The target is a muconolactone isomerase domain-containing protein from Bradyrhizobium.

Target sequence: MKVIAIGNIGKAPTPEQRQQIMPREVPATLKLYLDGKIEQFWFRQDKPGVVFLMNVESLEQAKATVDALPLVTDGFATYELMQVGPLAPLGMLIQGK

Starting antibody Fv, with heavy (HC) and light (LC) chains each numbered sequentially: VH: EVQLQESGAELMKPGASVKISCKATGYNFLSYFLEWIKQRPGHSLEWIGEIFPMVGLAYYNEKVKGKVTFTADASSNTAYMQLSSLTSEDSAVYYCARFTPDRDYWGQGTTLTVSS VL: DIELTQSPATLSVTPGDSVSLSCRASQSVEDILHWYQQKSHESPRLLIKYATELQSGIPSRFSGSGSGTDFTLSINSVETEDFGVYFCQQSLSSPLTFGGGTKLDIK

A model of the two together, with the target as the first chain:
Amino acid sequence: MKVIAIGNIGKAPTPEQRQQIMPREVPATLKLYLDGKIEQFWFRQDKPGVVFLMNVESLEQAKATVDALPLVTDGFATYELMQVGPLAPLGMLIQGK
Amino acid sequence: EVQLQESGAELMKPGASVKISCKATGYNFLSYFLEWIKQRPGHSLEWIGEIFPMVGLAYYNEKVKGKVTFTADASSNTAYMQLSSLTSEDSAVYYCARFTPDRDYWGQGTTLTVSS
Amino acid sequence: DIELTQSPATLSVTPGDSVSLSCRASQSVEDILHWYQQKSHESPRLLIKYATELQSGIPSRFSGSGSGTDFTLSINSVETEDFGVYFCQQSLSSPLTFGGGTKLDIK
Repeated sequence: MKVIAIGNIGKAPTPEQRQQIMPREVPATLKLYLDGKIEQFWFRQDKPGVVFLMNVESLEQAKATVDALPLVTDGFATYELMQVGPLAPLGMLIQGK
Repeated sequence: EVQLQESGAELMKPGASVKISCKATGYNFLSYFLEWIKQRPGHSLEWIGEIFPMVGLAYYNEKVKGKVTFTADASSNTAYMQLSSLTSEDSAVYYCARFTPDRDYWGQGTTLTVSS
Repeated sequence: DIELTQSPATLSVTPGDSVSLSCRASQSVEDILHWYQQKSHESPRLLIKYATELQSGIPSRFSGSGSGTDFTLSINSVETEDFGVYFCQQSLSSPLTFGGGTKLDIK
């Protein structure tokens, strides 16, 4: 299933905190990408944070996956999850509707 | 061994733009912030800002707003700092650096001279 | 911005003397203050991290003390290779800032 994970940074990490967190956050995120659980990721342009397009088995798995990231466990980030799927009209066009 | 190798000295005219490079070896370039520091002759060190190369996340000193742009090229393990609309105030040595809890790594410095 | 004020601006000593260099912050930087040495035409060299932590390869005659707003770099029995400029730097708050430096000269 596809899930959009919208990341929010509550309290910005200090320079010292980001230097200690990002070396853990980056490998963890890259592993999720290489494992196929994150298909795409973006920086938000409206406020600090990231957006993931996830490919997971369930909404519960999506939540467990993002909640294990260092930015979340260290209290700097939270994620809003939204299950998504193909637009129904596009599926009808492929079927010759 | 961690090394930061900067590009060679630059002699530029006022109003031009220049791009200074910093090639990183001996560590995972994408996984650490890279710092840029300016030192004018006879002056202290001034932090310009930093970039996190994996995602292009940059933090700039407010004093360089609109003057400086950071980029990074993952395929070459190279960070870049572009300075625009050069003036004599931009004449300085520019360092790239990587700060860690245990130690720091510094490039050799790039001397920029802006001659009017 | 957190301003770091170093004193004295210049310190002239004879090799073998012991010296103390001061760094004062405009607001608390906790212990997130670092000391660098810079010799002419060279990149800065980290001496002390987190106010008191002597870096690997740095002689034990160097030491750091202080917290909050007042910090000291001490050099016991200055050697000829110690002449140069010394900077303090804070990394608690963005932007990162450096002090104006103390030049250690031979008398």

All structures and outcomes here are computed rather than measured, with each swap judged by how a prediction model scores the interface.

## Trial 1: HC 55 and LC 94

The opening swaps are HC Val55 to Ile and LC Ser94 to Asp. The valine, in CDR-H2, rests against target Phe43, while the serine, in CDR-L3, only grazes target Pro15 and Arg18.

The pair is predicted to improve binding and becomes the reference, the design to beat. HC Ile55 packs against target Val26 instead. LC Asp94 lies against Pro15 and forms a salt bridge with Arg18, and HC Glu50 gains a hydrogen bond to target Gln19. A second carboxylate beside the arginine plausibly helps, although the two swaps cannot be credited separately.

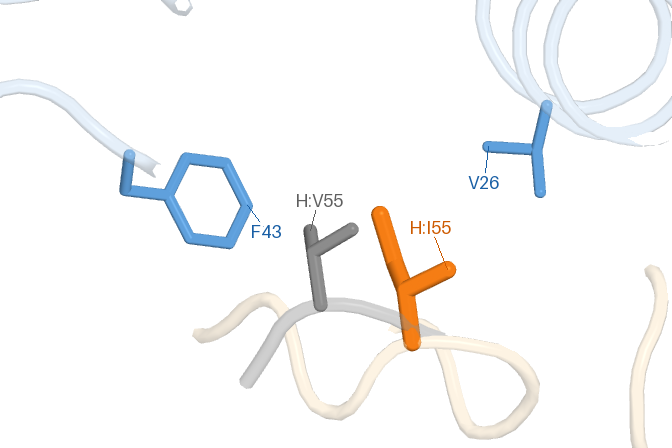
HC Val55 to Ile near target Val26 and Phe43, with the old side chain gray, the new one orange and target residues blue. Throughout, dashed lines are the polar contacts of just the one model drawn; some don't hold up in repeat predictions, and the text doesn't count them.

## Trial 2: HC 31 and HC 101

HC Ser31 to Leu, in CDR-H1, accompanies HC Pro101 to Asp, in CDR-H3. The old residues lightly brush target Pro23 and Gln20, respectively.

These swaps are expected to enhance affinity, and both enter the reference. HC Leu31 reaches target Pro27, whose ring offers a nonpolar surface. HC Asp101 hydrogen-bonds to Gln20 but sits near the like charge of target Glu16. Either new contact could contribute.

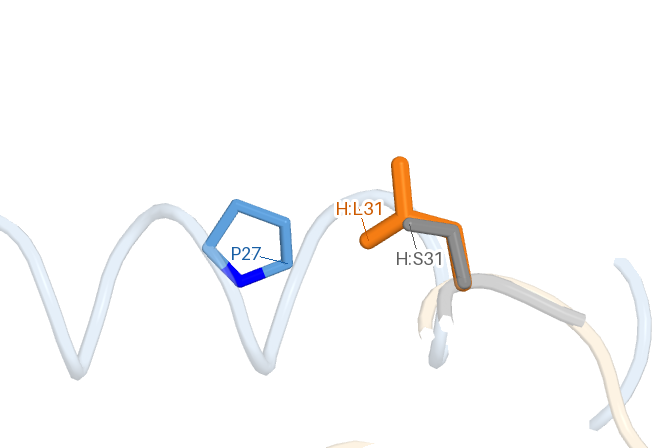
HC Ser31 to Leu, with target Pro27.

## Trial 3: HC 101

HC Asp101 to Ser replaces the carboxylate that bonds to target Gln20 and lies close to target Glu16.

By the score, the variant is about level with the reference, so the aspartate stays. Serine makes no lasting contact with the target. The lost bond and the relieved repulsion may cancel, or both may be minor. This points to HC Leu31 as the likelier source of the previous gain.

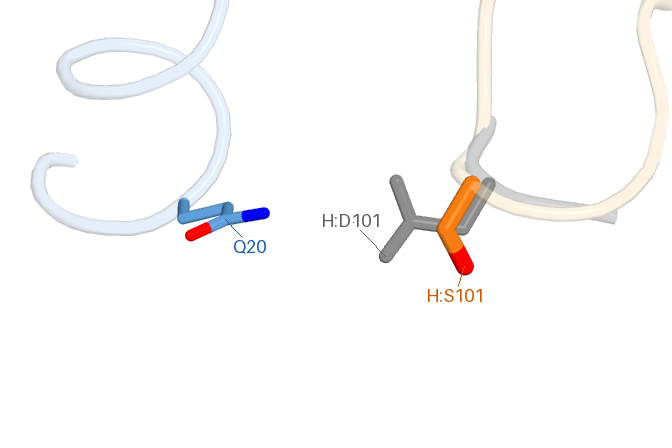
HC Asp101 to Ser, with target Gln20.

## Trial 4: HC 99 and LC 92

This trial combines HC Phe99 to Gly with LC Leu92 to Asn. The phenylalanine skims target Gln19, and the leucine skims target Thr14 and Pro15.

Predicted binding is essentially unchanged, and the pair is not adopted. Both new residues remain marginal contacts. Elsewhere, HC Tyr32 leaves target Pro23 and LC Ser91 loses a hydrogen bond to target Glu16, while HC Asp101 no longer sits near that glutamate. A neutral pair can conceal opposing effects.

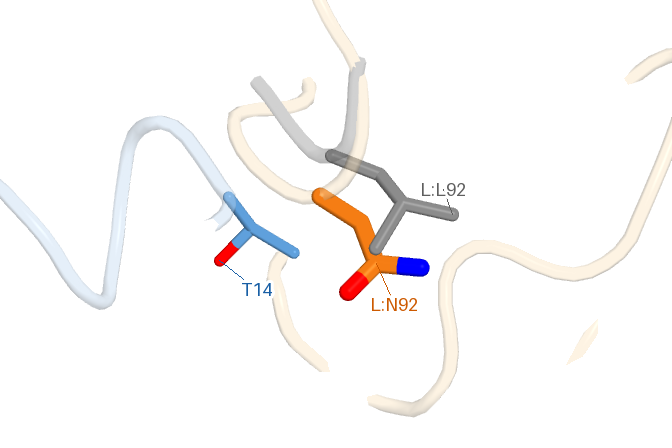
LC Leu92 to Asn, with target Thr14.

## Trial 5: HC 52 and LC 91

The swaps are HC Phe52 to Tyr and LC Ser91 to Gly. The phenylalanine covers target Met22, Pro23 and Val26, and the serine both packs against and hydrogen-bonds to target Glu16.

The combination is predicted to impair binding and is set aside. Tyrosine covers the same three residues, while glycine retains only a backbone-to-backbone hydrogen bond with Glu16. The cost may come from bringing a hydroxyl to a nonpolar patch, from removing the serine side chain, or from both.

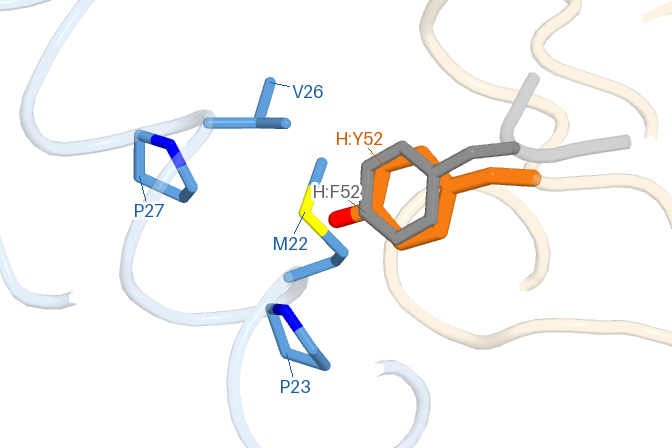
HC Phe52 to Tyr, with target Met22, Pro23, Val26 and Pro27.

## Trial 6: LC 50

LC Tyr50 to Met changes a CDR-L2 residue that lies against target Glu16 and hydrogen-bonds to it.

Expected affinity hardly moves, and the reference keeps its tyrosine. Methionine preserves the packing without the bond. That bond thus appears dispensable, perhaps because Glu16 has other polar partners on the light chain.

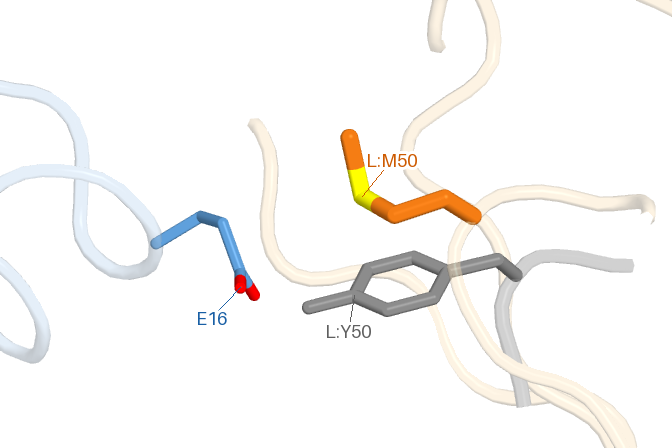
LC Tyr50 to Met, with target Glu16.

## Trial 7: HC 35 and HC 52

HC Glu35 to Asp is paired with HC Phe52 to Trp. The glutamate hydrogen-bonds to target Gln19, and the phenylalanine sits on target Met22, Pro23 and Val26.

The variant is far inferior by the score and is dropped. The model cannot place the antibody reliably, so there are no new contacts to interpret. The shorter aspartate might fall short of Gln19, or the larger indole might crowd the helical surface, but the trial does not distinguish these explanations.

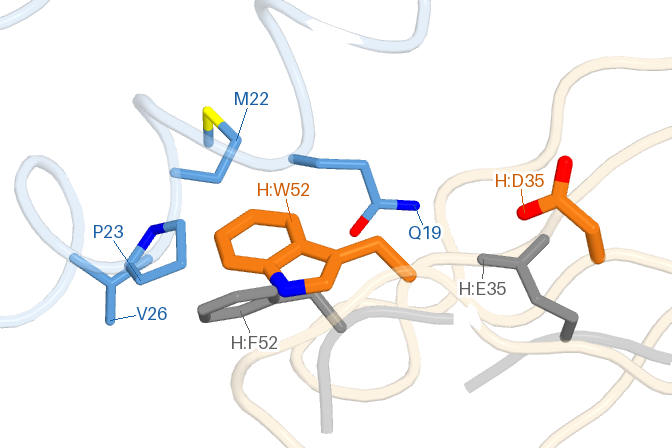
HC Phe52 to Trp and HC Glu35 to Asp, with target Gln19, Met22, Pro23 and Val26.

## Trial 8: LC 91 and LC 93

Two CDR-L3 residues change, LC Ser91 to Leu and LC Ser93 to Arg. The first packs and hydrogen-bonds at target Glu16, and the second just reaches target Pro15.

No clear change in binding is predicted, and the reference stands. LC Leu91 packs against Glu16 and makes a backbone hydrogen bond with it, while LC Arg93 stays peripheral. HC Asp101 is no longer close to Glu16. The hydroxyl at LC 91 seems replaceable, at least in this pairing, where a side chain still supplies packing.

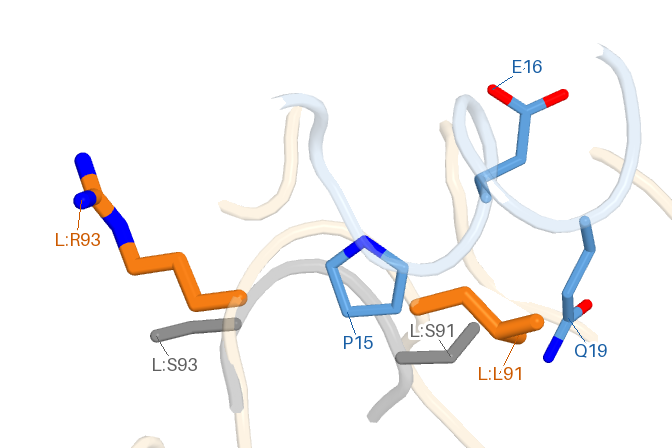
LC Ser91 to Leu and LC Ser93 to Arg, with target Pro15, Glu16 and Gln19.

## Trial 9: LC 96

LC Leu96 to Tyr alters a CDR-L3 side chain that rests on target Pro15.

This swap is expected to reduce affinity, so leucine remains. Tyrosine keeps the Pro15 contact and even adds a hydrogen bond to target Gln19. The contacts alone do not explain the loss, though the rigid ring may fit this space less well.

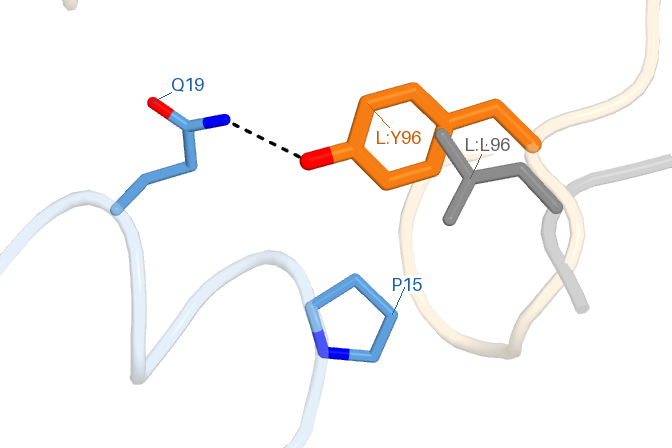
LC Leu96 to Tyr, with target Pro15 and Gln19.

## Trial 10: HC 33

HC Phe33 to Ala trims a CDR-H1 side chain that spans target Arg18, Gln19 and Met22.

Binding is predicted to diminish sharply, and the swap is rejected. No dependable binding arrangement emerges. Since this is a lone swap, the phenyl ring is very likely central to the modelled interface: it covers neighbouring turns of a target helix, which a methyl group cannot do.

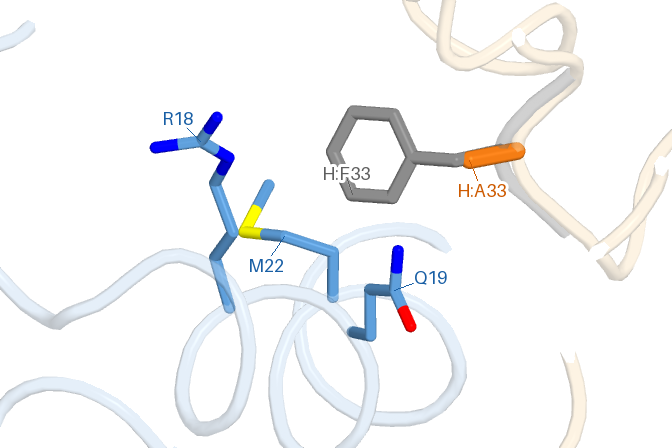
HC Phe33 to Ala, with the variant laid onto the earlier design's pose beside target Arg18, Gln19 and Met22.

## Trial 11: HC 31 and HC 32

HC Leu31 to Glu and HC Tyr32 to Asp change adjacent residues that pack against target Pro27 and Pro23, respectively.

By the score, the result is inferior, and neither swap is kept. The glutamate still lies on Pro27, but the aspartate leaves Pro23 and merely brushes target Gln19. Proline rings offer nothing to compensate a carboxylate for lost water, so two acids probably suit this surface poorly.

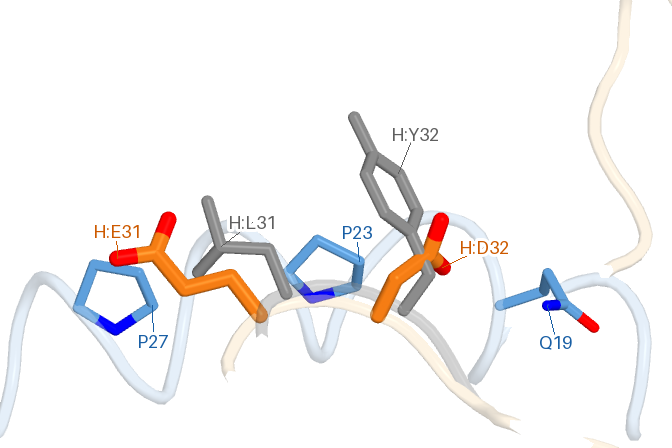
HC Leu31 to Glu and HC Tyr32 to Asp, with target Gln19, Pro23 and Pro27.

## Trial 12: HC 33 and LC 92

Here HC Phe33 to Gly comes with LC Leu92 to Met. The phenylalanine packs across target Arg18, Gln19 and Met22, while the leucine sits at the fringe of target Thr14 and Pro15.

The pair is predicted to impair binding severely and is discarded. Glycine makes no stable contact, methionine stays at the fringe, and the antibody shifts on the target. HC Phe52 leaves target Pro23 and Val26 and joins HC Glu50 in packing against Arg18, while HC Leu31 replaces HC Ile55 on Val26. Given the alanine result, the missing ring is the likely cause.

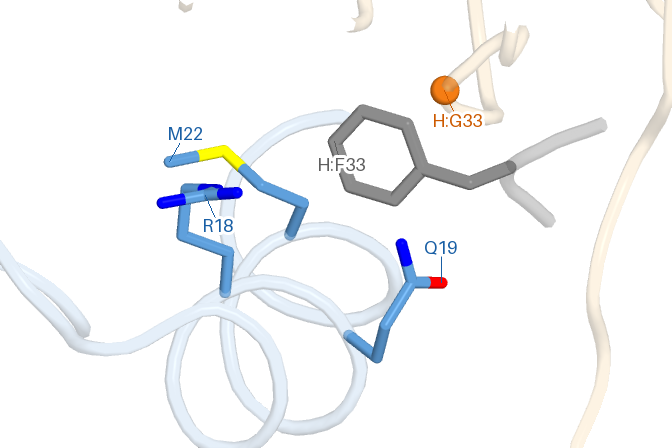
HC Phe33 to Gly, with target Arg18, Gln19 and Met22.

## Trial 13: HC 32 and LC 92

HC Tyr32 to Trp is tried with LC Leu92 to Ser. The tyrosine lies against target Pro23, and the leucine grazes target Thr14 and Pro15.

The score is much the same, leaving the reference in place. Tryptophan takes over the Pro23 contact, and serine touches the target as lightly as leucine does. Either aromatic face seems able to cover the proline, with no evident reward for extra size.

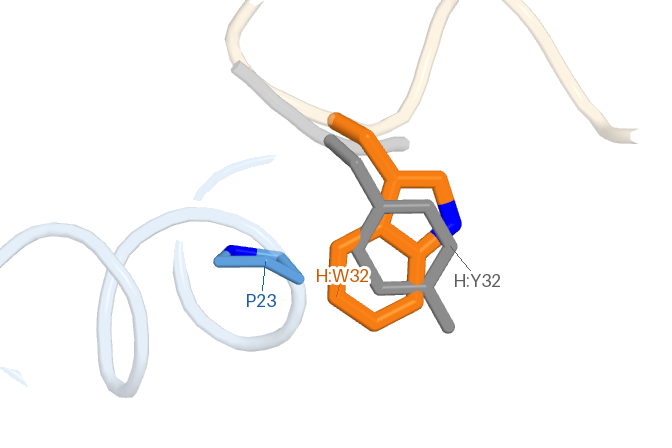
HC Tyr32 to Trp, with target Pro23.

## Trial 14: HC 31

HC Leu31 to Lys replaces the side chain resting on target Pro27.

Lower affinity is expected, and the leucine is retained. Lysine gives up Pro27 and only skims target Pro23, while HC Tyr32 loses its own packing on Pro23. This single swap supports the idea that a branched nonpolar group suits the two prolines better than a flexible, charged one.

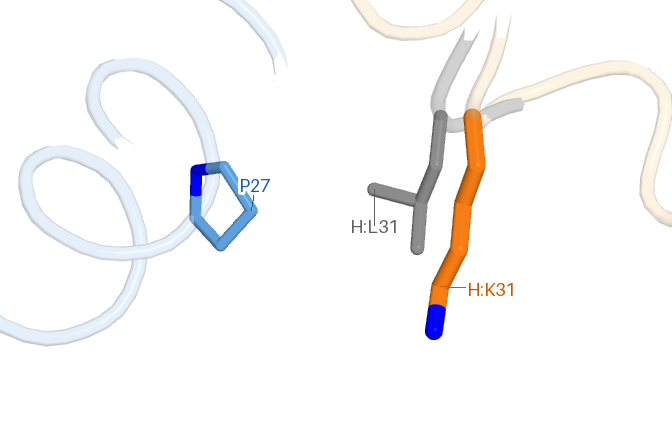
HC Leu31 to Lys, with target Pro27.

## Trial 15: LC 92

LC Leu92 to Asn is now tested alone, at the position that lightly touches target Thr14 and Pro15.

The swap is predicted to boost binding and joins the reference. Asparagine makes the same faint contacts, so they do not account for the gain. Polarity alone is a doubtful explanation, since serine brings no gain in its pairing. The result also suggests that HC Phe99 to Gly masks a benefit in trial 4.

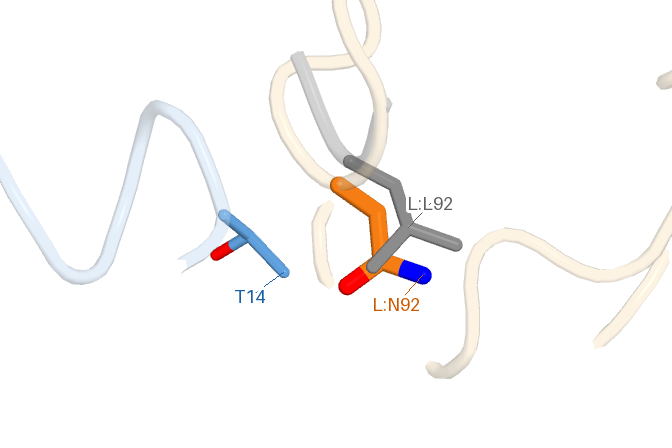
LC Leu92 to Asn, with target Thr14.

## Trial 16: HC 31 and HC 57

HC Leu31 to Ala is combined with HC Leu57 to Phe. The first leucine packs against target Pro27, and the second, in CDR-H2, has only a glancing contact with target Met22.

This variant is inferior by the score and is not carried forward. HC Phe57 reaches Phe43 on a target strand, but alanine loses Pro27 and barely reaches target Pro23. LC His34 also loses a hydrogen bond to target Glu16. The lost leucine packing would fit the earlier results at HC 31, although the phenylalanine may share the cost.

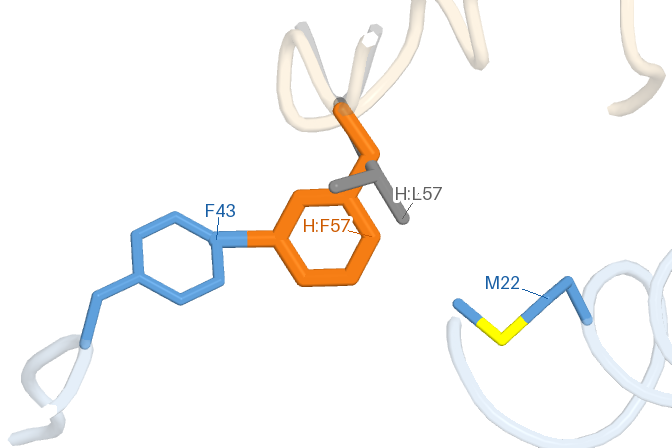
HC Leu57 to Phe, with target Met22 and Phe43.

## Trial 17: HC 54 and HC 102

The swaps are HC Met54 to Ala and HC Asp102 to Gly. The methionine packs against target Val26, whereas the aspartate has no regular partner on the target.

Predicted binding holds about steady, and the reference is unchanged. Alanine only brushes Val26, glycine makes no consistent contact, and HC Asp101 is no longer near target Glu16. The methionine may be expendable because HC Phe52 and Ile55 also cover Val26.

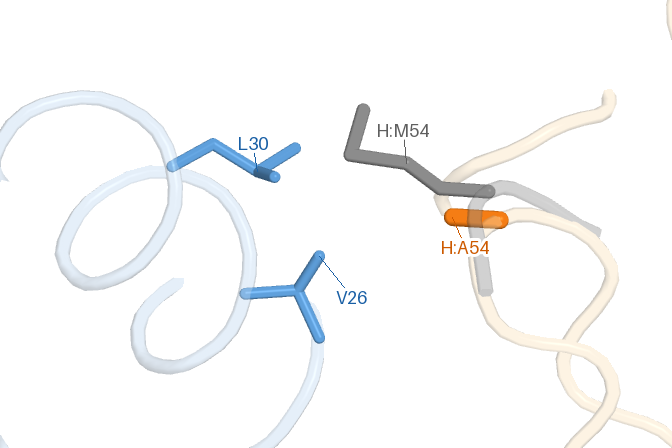
HC Met54 to Ala, with target Val26 and Leu30.

## The resulting design

The best design is the reference from trial 15. It carries HC Ser31 to Leu, Val55 to Ile and Pro101 to Asp, together with LC Leu92 to Asn and Ser94 to Asp. It is far superior to the start by the score, though its modelled interface is only moderately confident.

Final sequence: VH: EVQLQESGAELMKPGASVKISCKATGYNFLLYFLEWIKQRPGHSLEWIGEIFPMIGLAYYNEKVKGKVTFTADASSNTAYMQLSSLTSEDSAVYYCARFTDDRDYWGQGTTLTVSS VL: DIELTQSPATLSVTPGDSVSLSCRASQSVEDILHWYQQKSHESPRLLIKYATELQSGIPSRFSGSGSGTDFTLSINSVETEDFGVYFCQQSNSDPLTFGGGTKLDIK

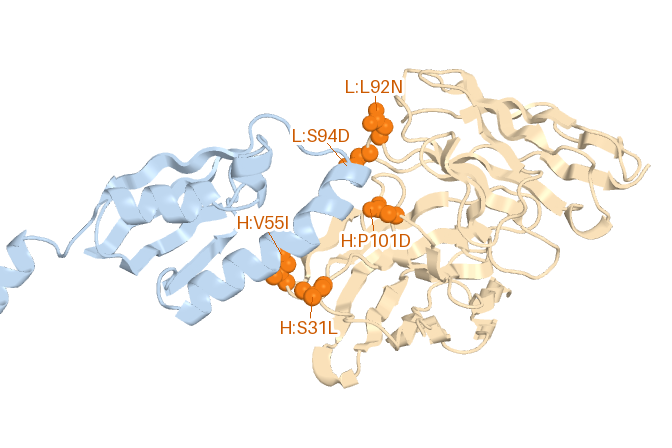
The whole final complex, with the target pale blue, the binder pale orange and side chains that differ from the start as orange spheres.

## What the target asks of a binder

The predictions favor nonpolar cover along the target's helical surface from Met22 to Pro27. The clearest requirement is HC Phe33 across target Arg18, Gln19 and Met22. Around it, the preferred arrangement has HC Phe52 on Met22, Pro23 and Val26, HC Ile55 on Val26, an aromatic at HC 32 on Pro23, and HC Leu31 on Pro27.

Toward the target's N-terminus, the favored design is more polar. HC Glu50 and LC Asp94 form salt bridges with target Arg18, and HC Glu35 and Glu50 hydrogen-bond to Gln19. The light chain surrounds target Glu16, where packing from LC 50 and 91 appears sufficient without every hydrogen bond. Leucine is preferred to tyrosine at LC 96, against target Pro15, and asparagine is favored at LC 92 for reasons the contacts do not reveal.

Above all, the predictions argue against shrinking HC Phe33. They also disfavor lysine at HC 31 and, on the weaker evidence of paired swaps, acids at HC 31 and 32, alanine at HC 31, larger rings at HC 52, a shorter acid at HC 35 and glycine at LC 91.